# Exploring a minibinder for pyridoxamine 5'-phosphate oxidase

The target is pyridoxamine 5'-phosphate oxidase from Actinopolymorpha.

Target sequence: MSHNQQAVELSQAECLHLLNETFTGRVVHTHNALPEVEPVAYVMVGTSAVVRTAPGSSLANTLDQTIVAFEVDSVSSDLCDGWTVTGVGSAVLVTDPCRYLAGHSLPPAWKDGDETSAFVRIRLQLVHGRRLTTRPATVPAGADGVETAPAAWLWTELP

Starting minibinder: SEVLSVDAHEYATVILEIYAKRAAKGMTDEEIHADQRRFFKELIELVKEGDEEKIKELMKKYLN

The two are predicted to dock like this:
Amino acid sequence: MSHNQQAVELSQAECLHLLNETFTGRVVHTHNALPEVEPVAYVMVGTSAVVRTAPGSSLANTLDQTIVAFEVDSVSSDLCDGWTVTGVGSAVLVTDPCRYLAGHSLPPAWKDGDETSAFVRIRLQLVHGRRLTTRPATVPAGADGVETAPAAWLWTELP
Amino acid sequence: SEVLSVDAHEYATVILEIYAKRAAKGMTDEEIHADQRRFFKELIELVKEGDEEKIKELMKKYLN
């Protein structure tokens, strides 16, 4: 495990690249004293994830001026390969979405300029990513007797 | 631009814990979010400096 630790972690550039190649993620925020997780579609604009909220949704107002986590992953169906990227930063309402999205290829669903939609910009100010491997390095049971969990998302270790 | 490569999972957990502790004391969402913003602003400056001891002190200050 420790021998493979550096090969598991993604560089900042790799994290930003994967975020640019992916278009669905999860916003983790706090509301009414509870953590909430909201699946969202997004695009990257610079180093910010920009989320379009559904017309009539209160999500954009709930997120505005909060500190949130944003998570994106890709995991193979056999749980042996994949990656995860987590960012933390401020979420703010986009007051002029055309200005922020100028010069970017917009998703087809965003091209309509729907004024009833709202957009939230999540500044990814802290970022960390990990490559999920098919197996952690293991030793024969007689070597040290400890077998680590697979590299999949079962790593829910306490601080 | 201003992306810092650090263990974001740890700091996401701290943000949630700050909220939980303040909510248990009866603070409003608006008050708690302001406190989280103050914490995060201080955290970012310390992460840029690489001062792990001051980061630990900051977390103790906000998690009490």

All structures and effects described here are computed predictions, judged at the binding interface rather than measured.

## Gln36→Asn + Arg37→Phe + Phe40→Val

Are these three substitutions in the binder's second helix a good idea or a bad idea?

Prediction: Bad idea; computed binding drops.

In the starting design, our first parent, Phe40 nestles against target Ile67, Val88, Gly89, Gln125 and Leu126, while Arg37 hydrogen-bonds to the backbone of target Gln65. Gln36 only grazes the surface. The mutant has no reliable pose, but valine probably covers less of that largely hydrophobic patch, and a phenylalanine side chain cannot replace arginine's hydrogen bond.

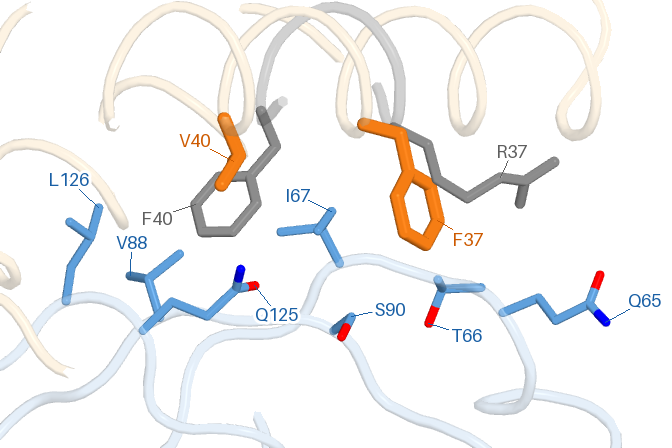
Phe40→Val and Arg37→Phe, with old side chains in gray, new ones in orange, and target residues including Gln65, Ile67 and Leu126 in blue. These views use one predicted model apiece and draw its polar contacts as dashes; some don't hold up in repeat predictions, and the text doesn't count them.

## Leu4→Arg + Ile15→Leu + Asp29→Met

Does this mutant bind more tightly than the parent?

Prediction: No, it is expected to bind less tightly.

The parent's Leu4, in the N-terminal loop, rests on target Leu126 and pairs its backbone with target Gln125 and Val127. Ile15, in the first helix, meets target Ile67, and Asp29, in the second, hydrogen-bonds to the backbone of target Asn32. The mutant's placement is uncertain, so we cannot tell which interaction suffers.

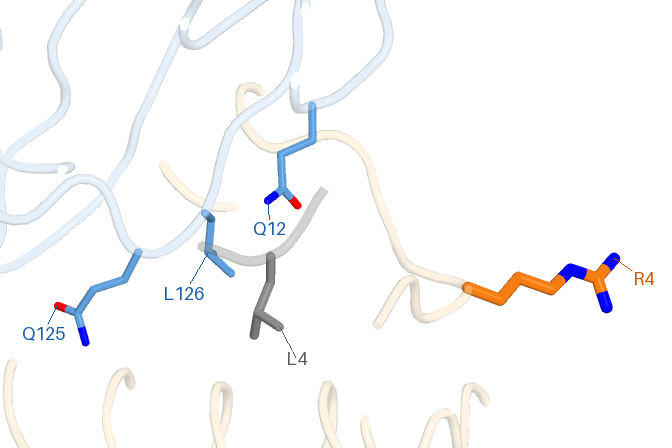
Leu4→Arg overlaid on the parent's pose, near target Gln12, Gln125 and Leu126.

## His9→Ile + Leu43→Gly

True or false: His9→Ile + Leu43→Gly weakens the binder.

Prediction: True, modelled binding is weaker.

Ile9, in the first helix, still touches target Thr86 but cannot make histidine's hydrogen bond to it. Binder Asp29 also loses its bond to target Asn32. Leu43 only brushes target Leu126 in the parent, though glycine there may loosen the second helix.

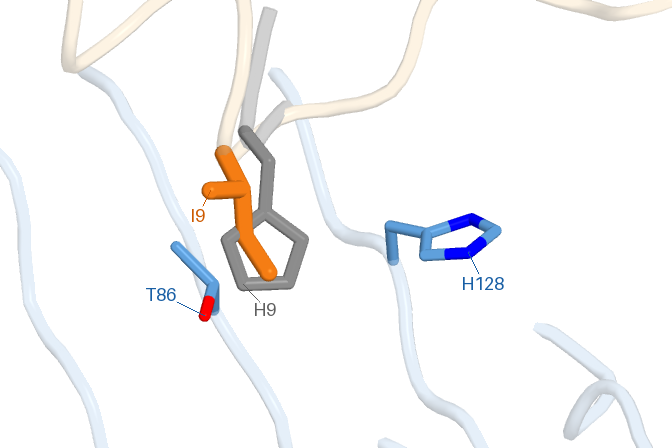
His9→Ile beside target Thr86 and His128.

## Val3→Asn + Leu4→Lys + Phe40→Glu

Do these substitutions make a better binder?

Prediction: No, a far worse one in the model.

The parent's Val3 lies against target Gln12, Thr47 and Val127, while Leu4 and Phe40 both cover target Leu126. All three become polar or charged, and no dependable pose emerges. Burying glutamate in the greasy site that Phe40 fills is likely to be costly.

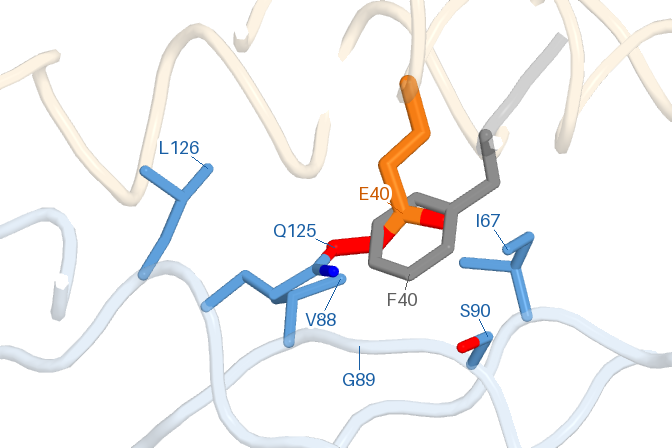
Phe40→Glu among target Ile67, Val88 and Leu126.

## Ser5→Tyr + Arg22→Gly

What should we expect from Ser5→Tyr + Arg22→Gly?

Prediction: Probably greatly diminished binding.

The contacts do not explain this. The parent's loop residue Ser5 only skims target Gln12 and Val127, Arg22 has no lasting contact, and the mutant's pose is unresolved. Tyrosine may crowd the loop, or glycine may destabilize the first helix.

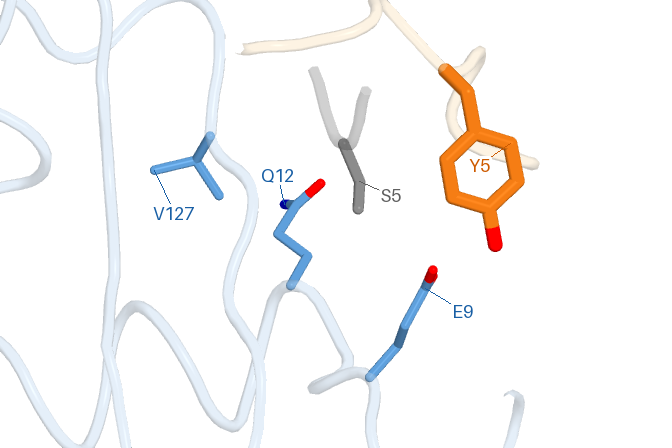
Ser5→Tyr overlaid on the parent's pose, near target Glu9, Gln12 and Val127.

## Ser1→His + Ala8→Asn + Leu16→Thr + Ile44→His

How does this set affect binding?

Prediction: Negative.

Asn8, in the first helix, gains hydrogen bonds to the backbones of target Thr86 and Leu126, but neighboring binder His9 lets go of Thr86. Thr16 scarcely reaches target Thr30, where leucine sits snugly, and position 44 trades target Leu126 for Gln125. Binder position 1 stays peripheral. The new polar bonds apparently fail to repay these losses.

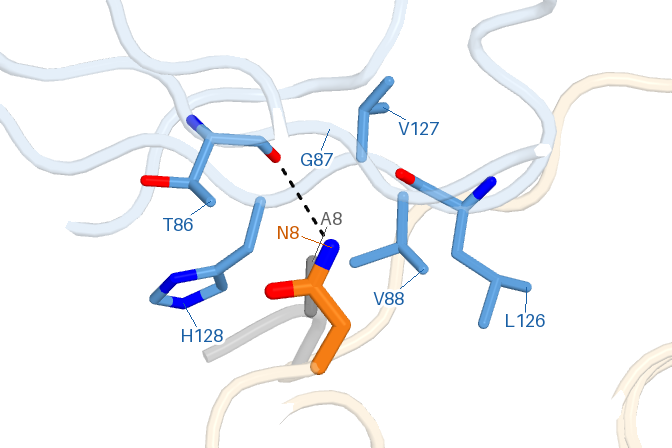
Ala8→Asn near target Thr86, Val88 and Leu126.

## Leu4→Met + Val6→Thr + Ile15→Thr + Val47→Ala

Is this combination a good idea for binding?

Prediction: Bad idea; predicted affinity falls.

The parent's Leu4 and Val6 lean on target Leu126, Val47 grazes it, and Ile15 meets target Ile67. Two threonines and an alanine offer less hydrophobic surface to those side chains. That is a plausible cause, although the mutant cannot be placed reliably.

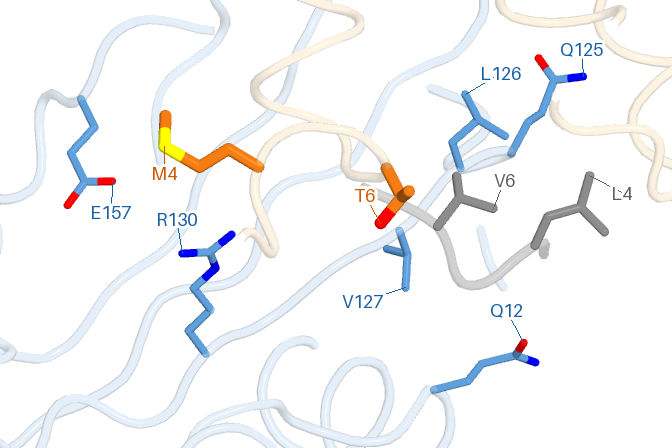
Leu4→Met and Val6→Thr overlaid on the parent's pose, near target Gln125, Leu126 and Val127.

## His9→Leu + Tyr11→Trp + Gln36→Trp

Does this mutant hold the target more tightly than the parent does?

Prediction: No, its computed hold is much looser.

Leucine cannot reproduce His9's hydrogen bond to target Thr86. Bulky tryptophans replace Tyr11, which rests on target Leu126, and Gln36, which skims target Thr30 and Ile67. Crowding is possible, but there is no trustworthy pose to confirm it.

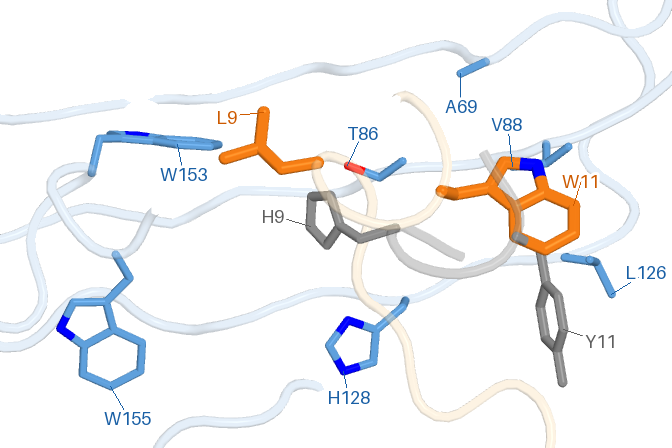
Tyr11→Trp and His9→Leu overlaid on the parent's pose, near target Thr86, Val88 and Leu126.

## Glu2→Asp + Val6→Gln + Leu16→Phe

True or false: this trio weakens binding.

Prediction: False, modelled binding strengthens.

Where the binder's Leu16 reaches only target Thr30, Phe16 spreads along the strand over Val28, His29 and Thr30. The broad ring plausibly outweighs several losses: Asp2 and Gln6 make no steady contact, Ala8 leaves target Val127, and Asp29 drops its bond to target Asn32. This mutant becomes the parent.

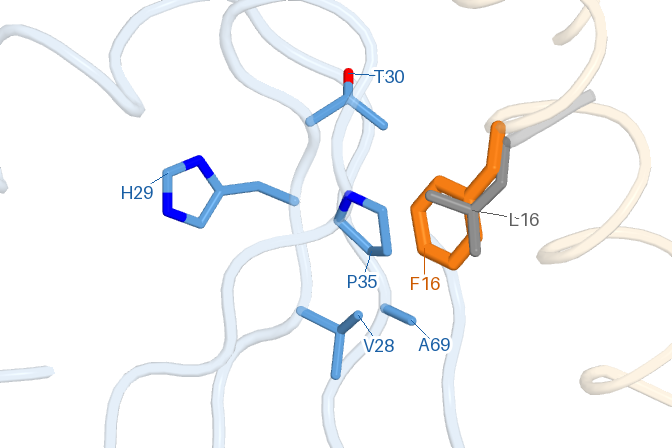
Leu16→Phe beside target Val28, His29 and Thr30.

## Gln6→Lys + Tyr11→Arg + Phe40→Leu

Is the binder better with these substitutions?

Prediction: No, it is expected to be far worse.

Gln6 has no stable contact to lose, but Arg11 puts a charge where tyrosine covers target Leu126. Leu40 stays hydrophobic yet may not span the patch from target Ile67 to Leu126 as phenylalanine does. With the pose uncertain, both explanations are tentative.

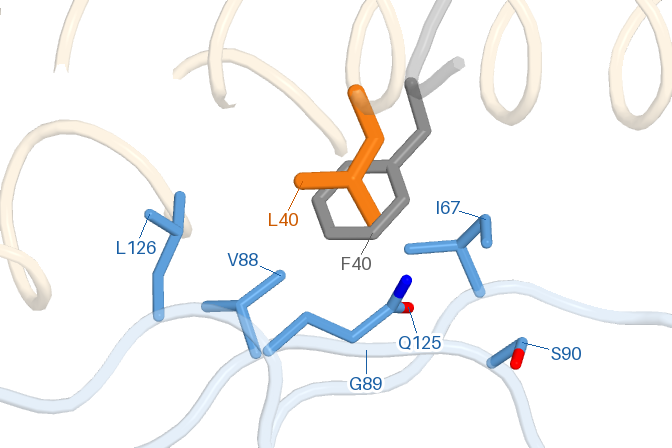
Phe40→Leu among target Ile67, Val88 and Leu126.

## Val3→Arg + Ile15→Phe + Tyr19→Trp

What is the likely outcome for this mutant?

Prediction: Probably a large loss of binding.

The parent's Tyr19 lies along target Thr30 through Ala33 and hydrogen-bonds to the Asn32 backbone. Trp19 keeps none of this. Phe15 still meets target Ile67, and position 3 remains detached. The binder shifts, pulling Ala8 off target Thr86 while Asp29 gains bonds to target Asn32 and Ala33. The larger rings may not fit the parent's arrangement.

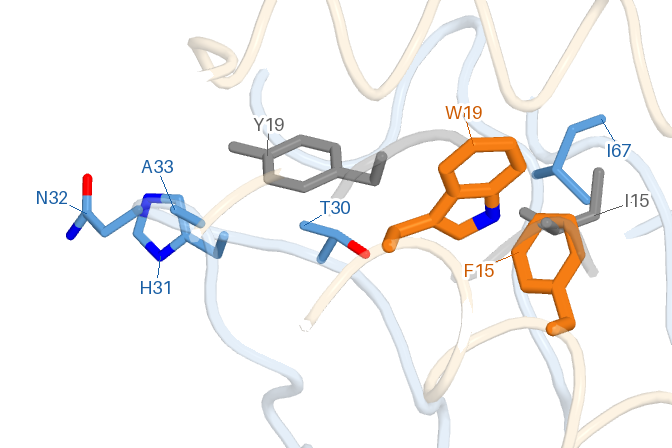
Tyr19→Trp and Ile15→Phe near target Thr30, Asn32 and Ile67.

## Leu4→Glu + Phe16→Leu + Ala23→Val

What is the effect on binding?

Prediction: Negative.

Back at leucine, binder position 16 only brushes target Val28, Thr30 and Pro35. Val23 fits against target Ala33 more closely than alanine does, and position 4 is disengaged either way. The result supports the value of the Phe16 ring without isolating it.

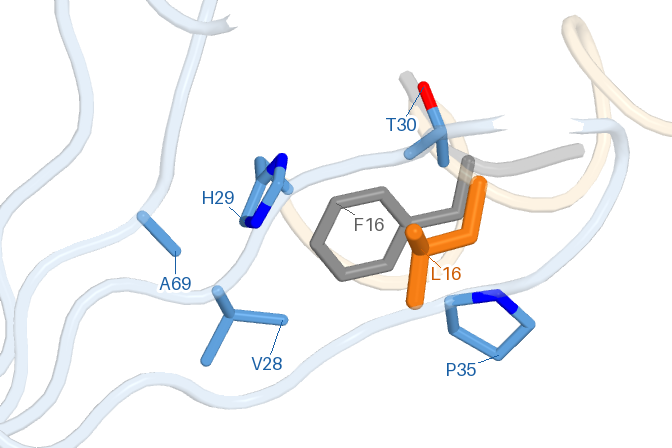
Phe16→Leu beside target Val28, Thr30 and Pro35.

## Ala8→Ile + Tyr19→His

Ala8→Ile + Tyr19→His: good idea or bad?

Prediction: Good idea, computed affinity rises.

The parent's Ala8 touches just target Thr86 and Gly87. Isoleucine keeps those and extends to Val88, Leu126, Val127 and His128, bridging two target strands. His19 retains only target Thr30 from tyrosine's contacts, so fuller packing at position 8 is the likelier source of the gain. Both substitutions carry forward.

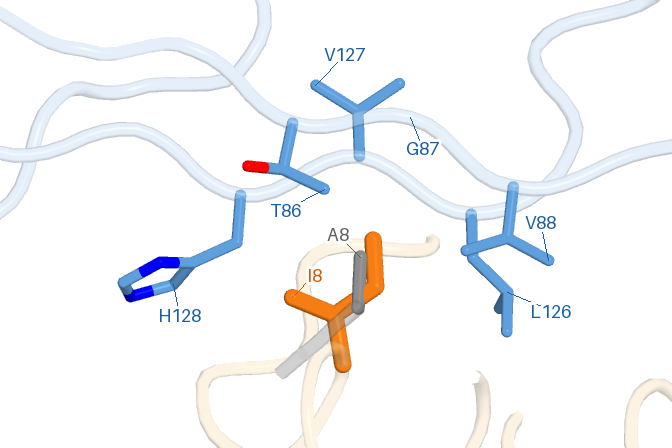
Ala8→Ile among target Thr86, Val88, Leu126 and His128.

## Val3→Ile + Leu4→Met + Asp29→Glu

Does this mutant bind more tightly than its new parent?

Prediction: Yes, more tightly in the model.

In this parent, Val3 touches target Leu126 and pairs its backbone with target Val127. Ile3 adds a backbone hydrogen bond to target Gln125. Met4 settles against target Gln12, Cys15 and Val127, whereas leucine makes only glancing contacts. Glu29 merely skims target Asn32. A strand-friendly isoleucine and a flexible methionine seem to seat the loop better, and this mutant becomes the parent.

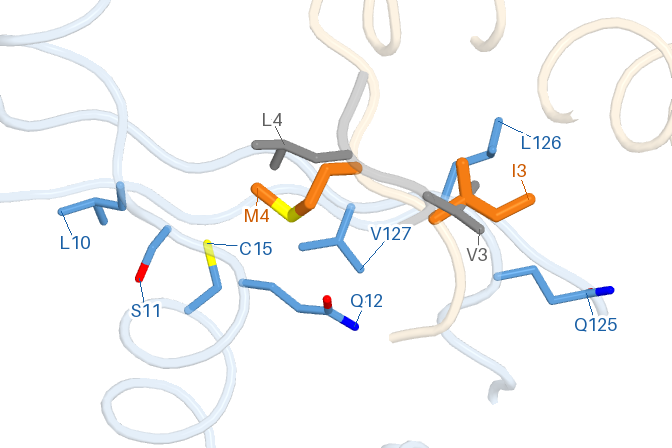
Leu4→Met and Val3→Ile near target Gln12, Cys15, Gln125 and Val127.

## Asp2→Asn + Glu30→Lys + Val47→Ile + Met59→Gln

True or false: these substitutions make a weaker binder.

Prediction: False, it is expected to be stronger.

Asp2 hardly engages, but Asn2 hydrogen-bonds to target Gln12 through both backbone and side chain and lies against target Gln125 and Val127. Unlike aspartate, its amide can donate as well as accept. Ile47, in the second helix, closes the gap to target Leu126. Lys30 and Gln59 have no persistent target contact, though indirect effects remain possible. All four pass into the parent.

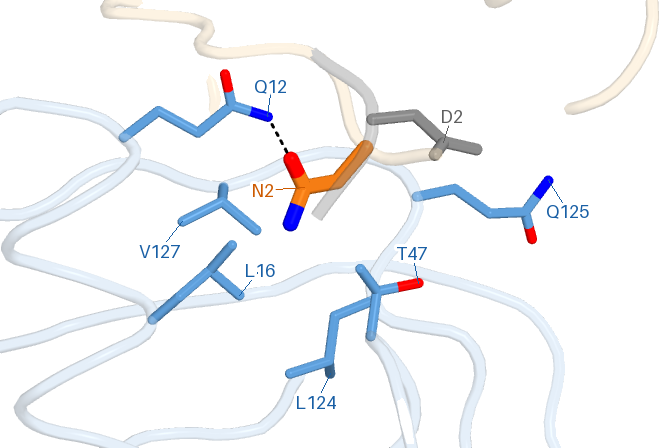
Asp2→Asn beside target Gln12, Gln125 and Val127.

## Gln6→Glu + Glu29→Pro + Arg37→Tyr + Ile44→Tyr

Does this set improve the binder?

Prediction: No, modelled binding worsens.

By now the parent's Gln6 hydrogen-bonds to target Glu9, so Glu6 brings two negative charges together, probably with repulsion. Tyr37 keeps target Ile67 but loses the bond to target Gln65. Pro29 makes no steady contact, and binder His19 slips off target His31. Tyr44 touches target Gln125 as well as Leu126, apparently too little to compensate.

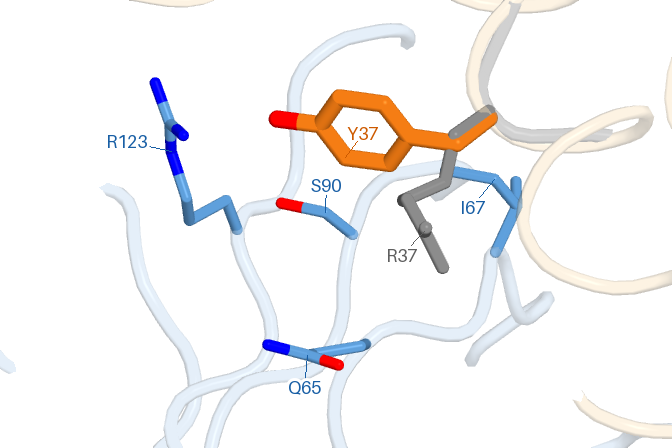
Arg37→Tyr near target Gln65 and Ile67.

## Ile3→Leu + Ile15→Leu + Arg37→Phe

What binding outcome should we expect here?

Prediction: Probably sharply reduced binding.

The pose moves and the loop loses key anchors: Leu3 lacks the backbone bonds to target Gln125 and Val127, and Asn2 releases target Gln12. Leu15 scarcely reaches target Ile67. Phe37 contacts target Gln65, Thr66, Ile67 and Ser90, but without arginine's hydrogen bond. Leucine and isoleucine are the same size, so branching may matter here.

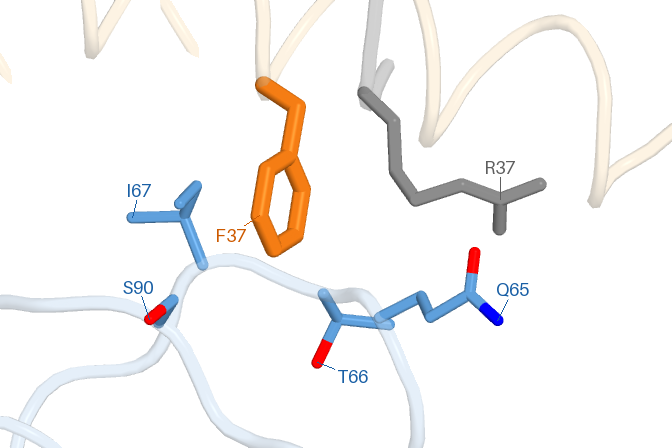
Arg37→Phe among target Gln65, Thr66, Ile67 and Ser90.

## Ile15→Gln + Ile47→Val

What does Ile15→Gln + Ile47→Val do to binding?

Prediction: Negative, and strongly so.

Gln15 still meets target Ile67, but brings a polar amide to a hydrophobic partner, a likely mismatch. The shorter Val47 only grazes target Leu126, and binder His19 loses the hydrogen bond it makes to target Thr30 in the parent. The parent stays.

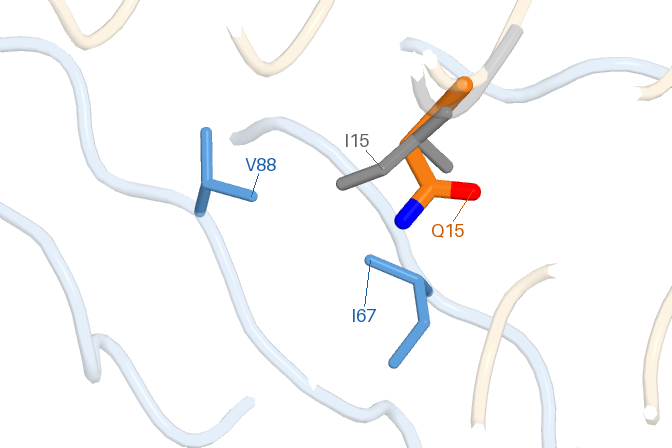
Ile15→Gln beside target Ile67 and Val88.

## What this target wants from a binder

The best design is the parent formed by Asp2→Asn + Glu30→Lys + Val47→Ile + Met59→Gln, which also inherits Ile3, Met4, Gln6, Ile8, Phe16, His19 and Glu29. It is predicted to bind far better than the start, with a confidently modelled interface.

Final sequence: SNIMSQDIHEYATVIFEIHAKRAAKGMTEKEIHADQRRFFKELIELIKEGDEEKIKELQKKYLN

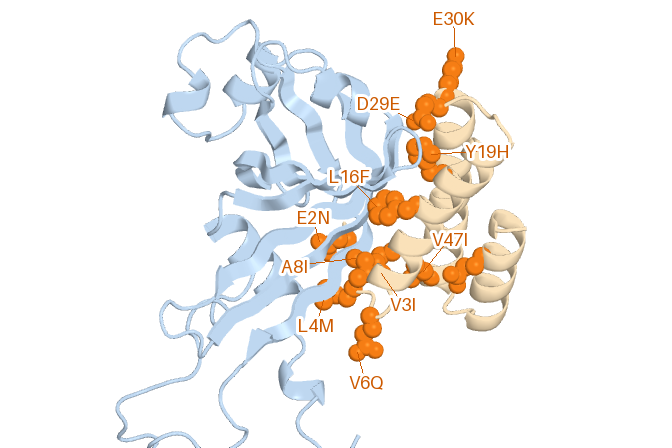
The final complex, with the target in pale blue, the binder in pale orange and side chains that differ from the start as orange spheres.

The predictions favor hydrophobic cover over target Ile67, Val88 and Leu126, supplied by the binder's Phe40 and isoleucines at 8, 15, 44 and 47. They also favor an aromatic Phe16 across target Val28 to Thr30. In the binder's loop, they prefer Ile3 and Ser5 pairing their backbones with the target strand around Val127, and Met4 reaching toward target Cys15.

Around this core, the favored side chains are polar: Asn2 bonds to target Gln12, Gln6 to target Glu9, His19 to target Thr30, and Arg37 to the backbone of target Gln65.

The predictions argue against replacing the binder's Phe40, Ile15 or Arg37, placing an acid beside target Glu9, or putting glycine in the binder's helices. Every mutant that does so fares worse, but each carries several substitutions, so the role of any single position remains an inference.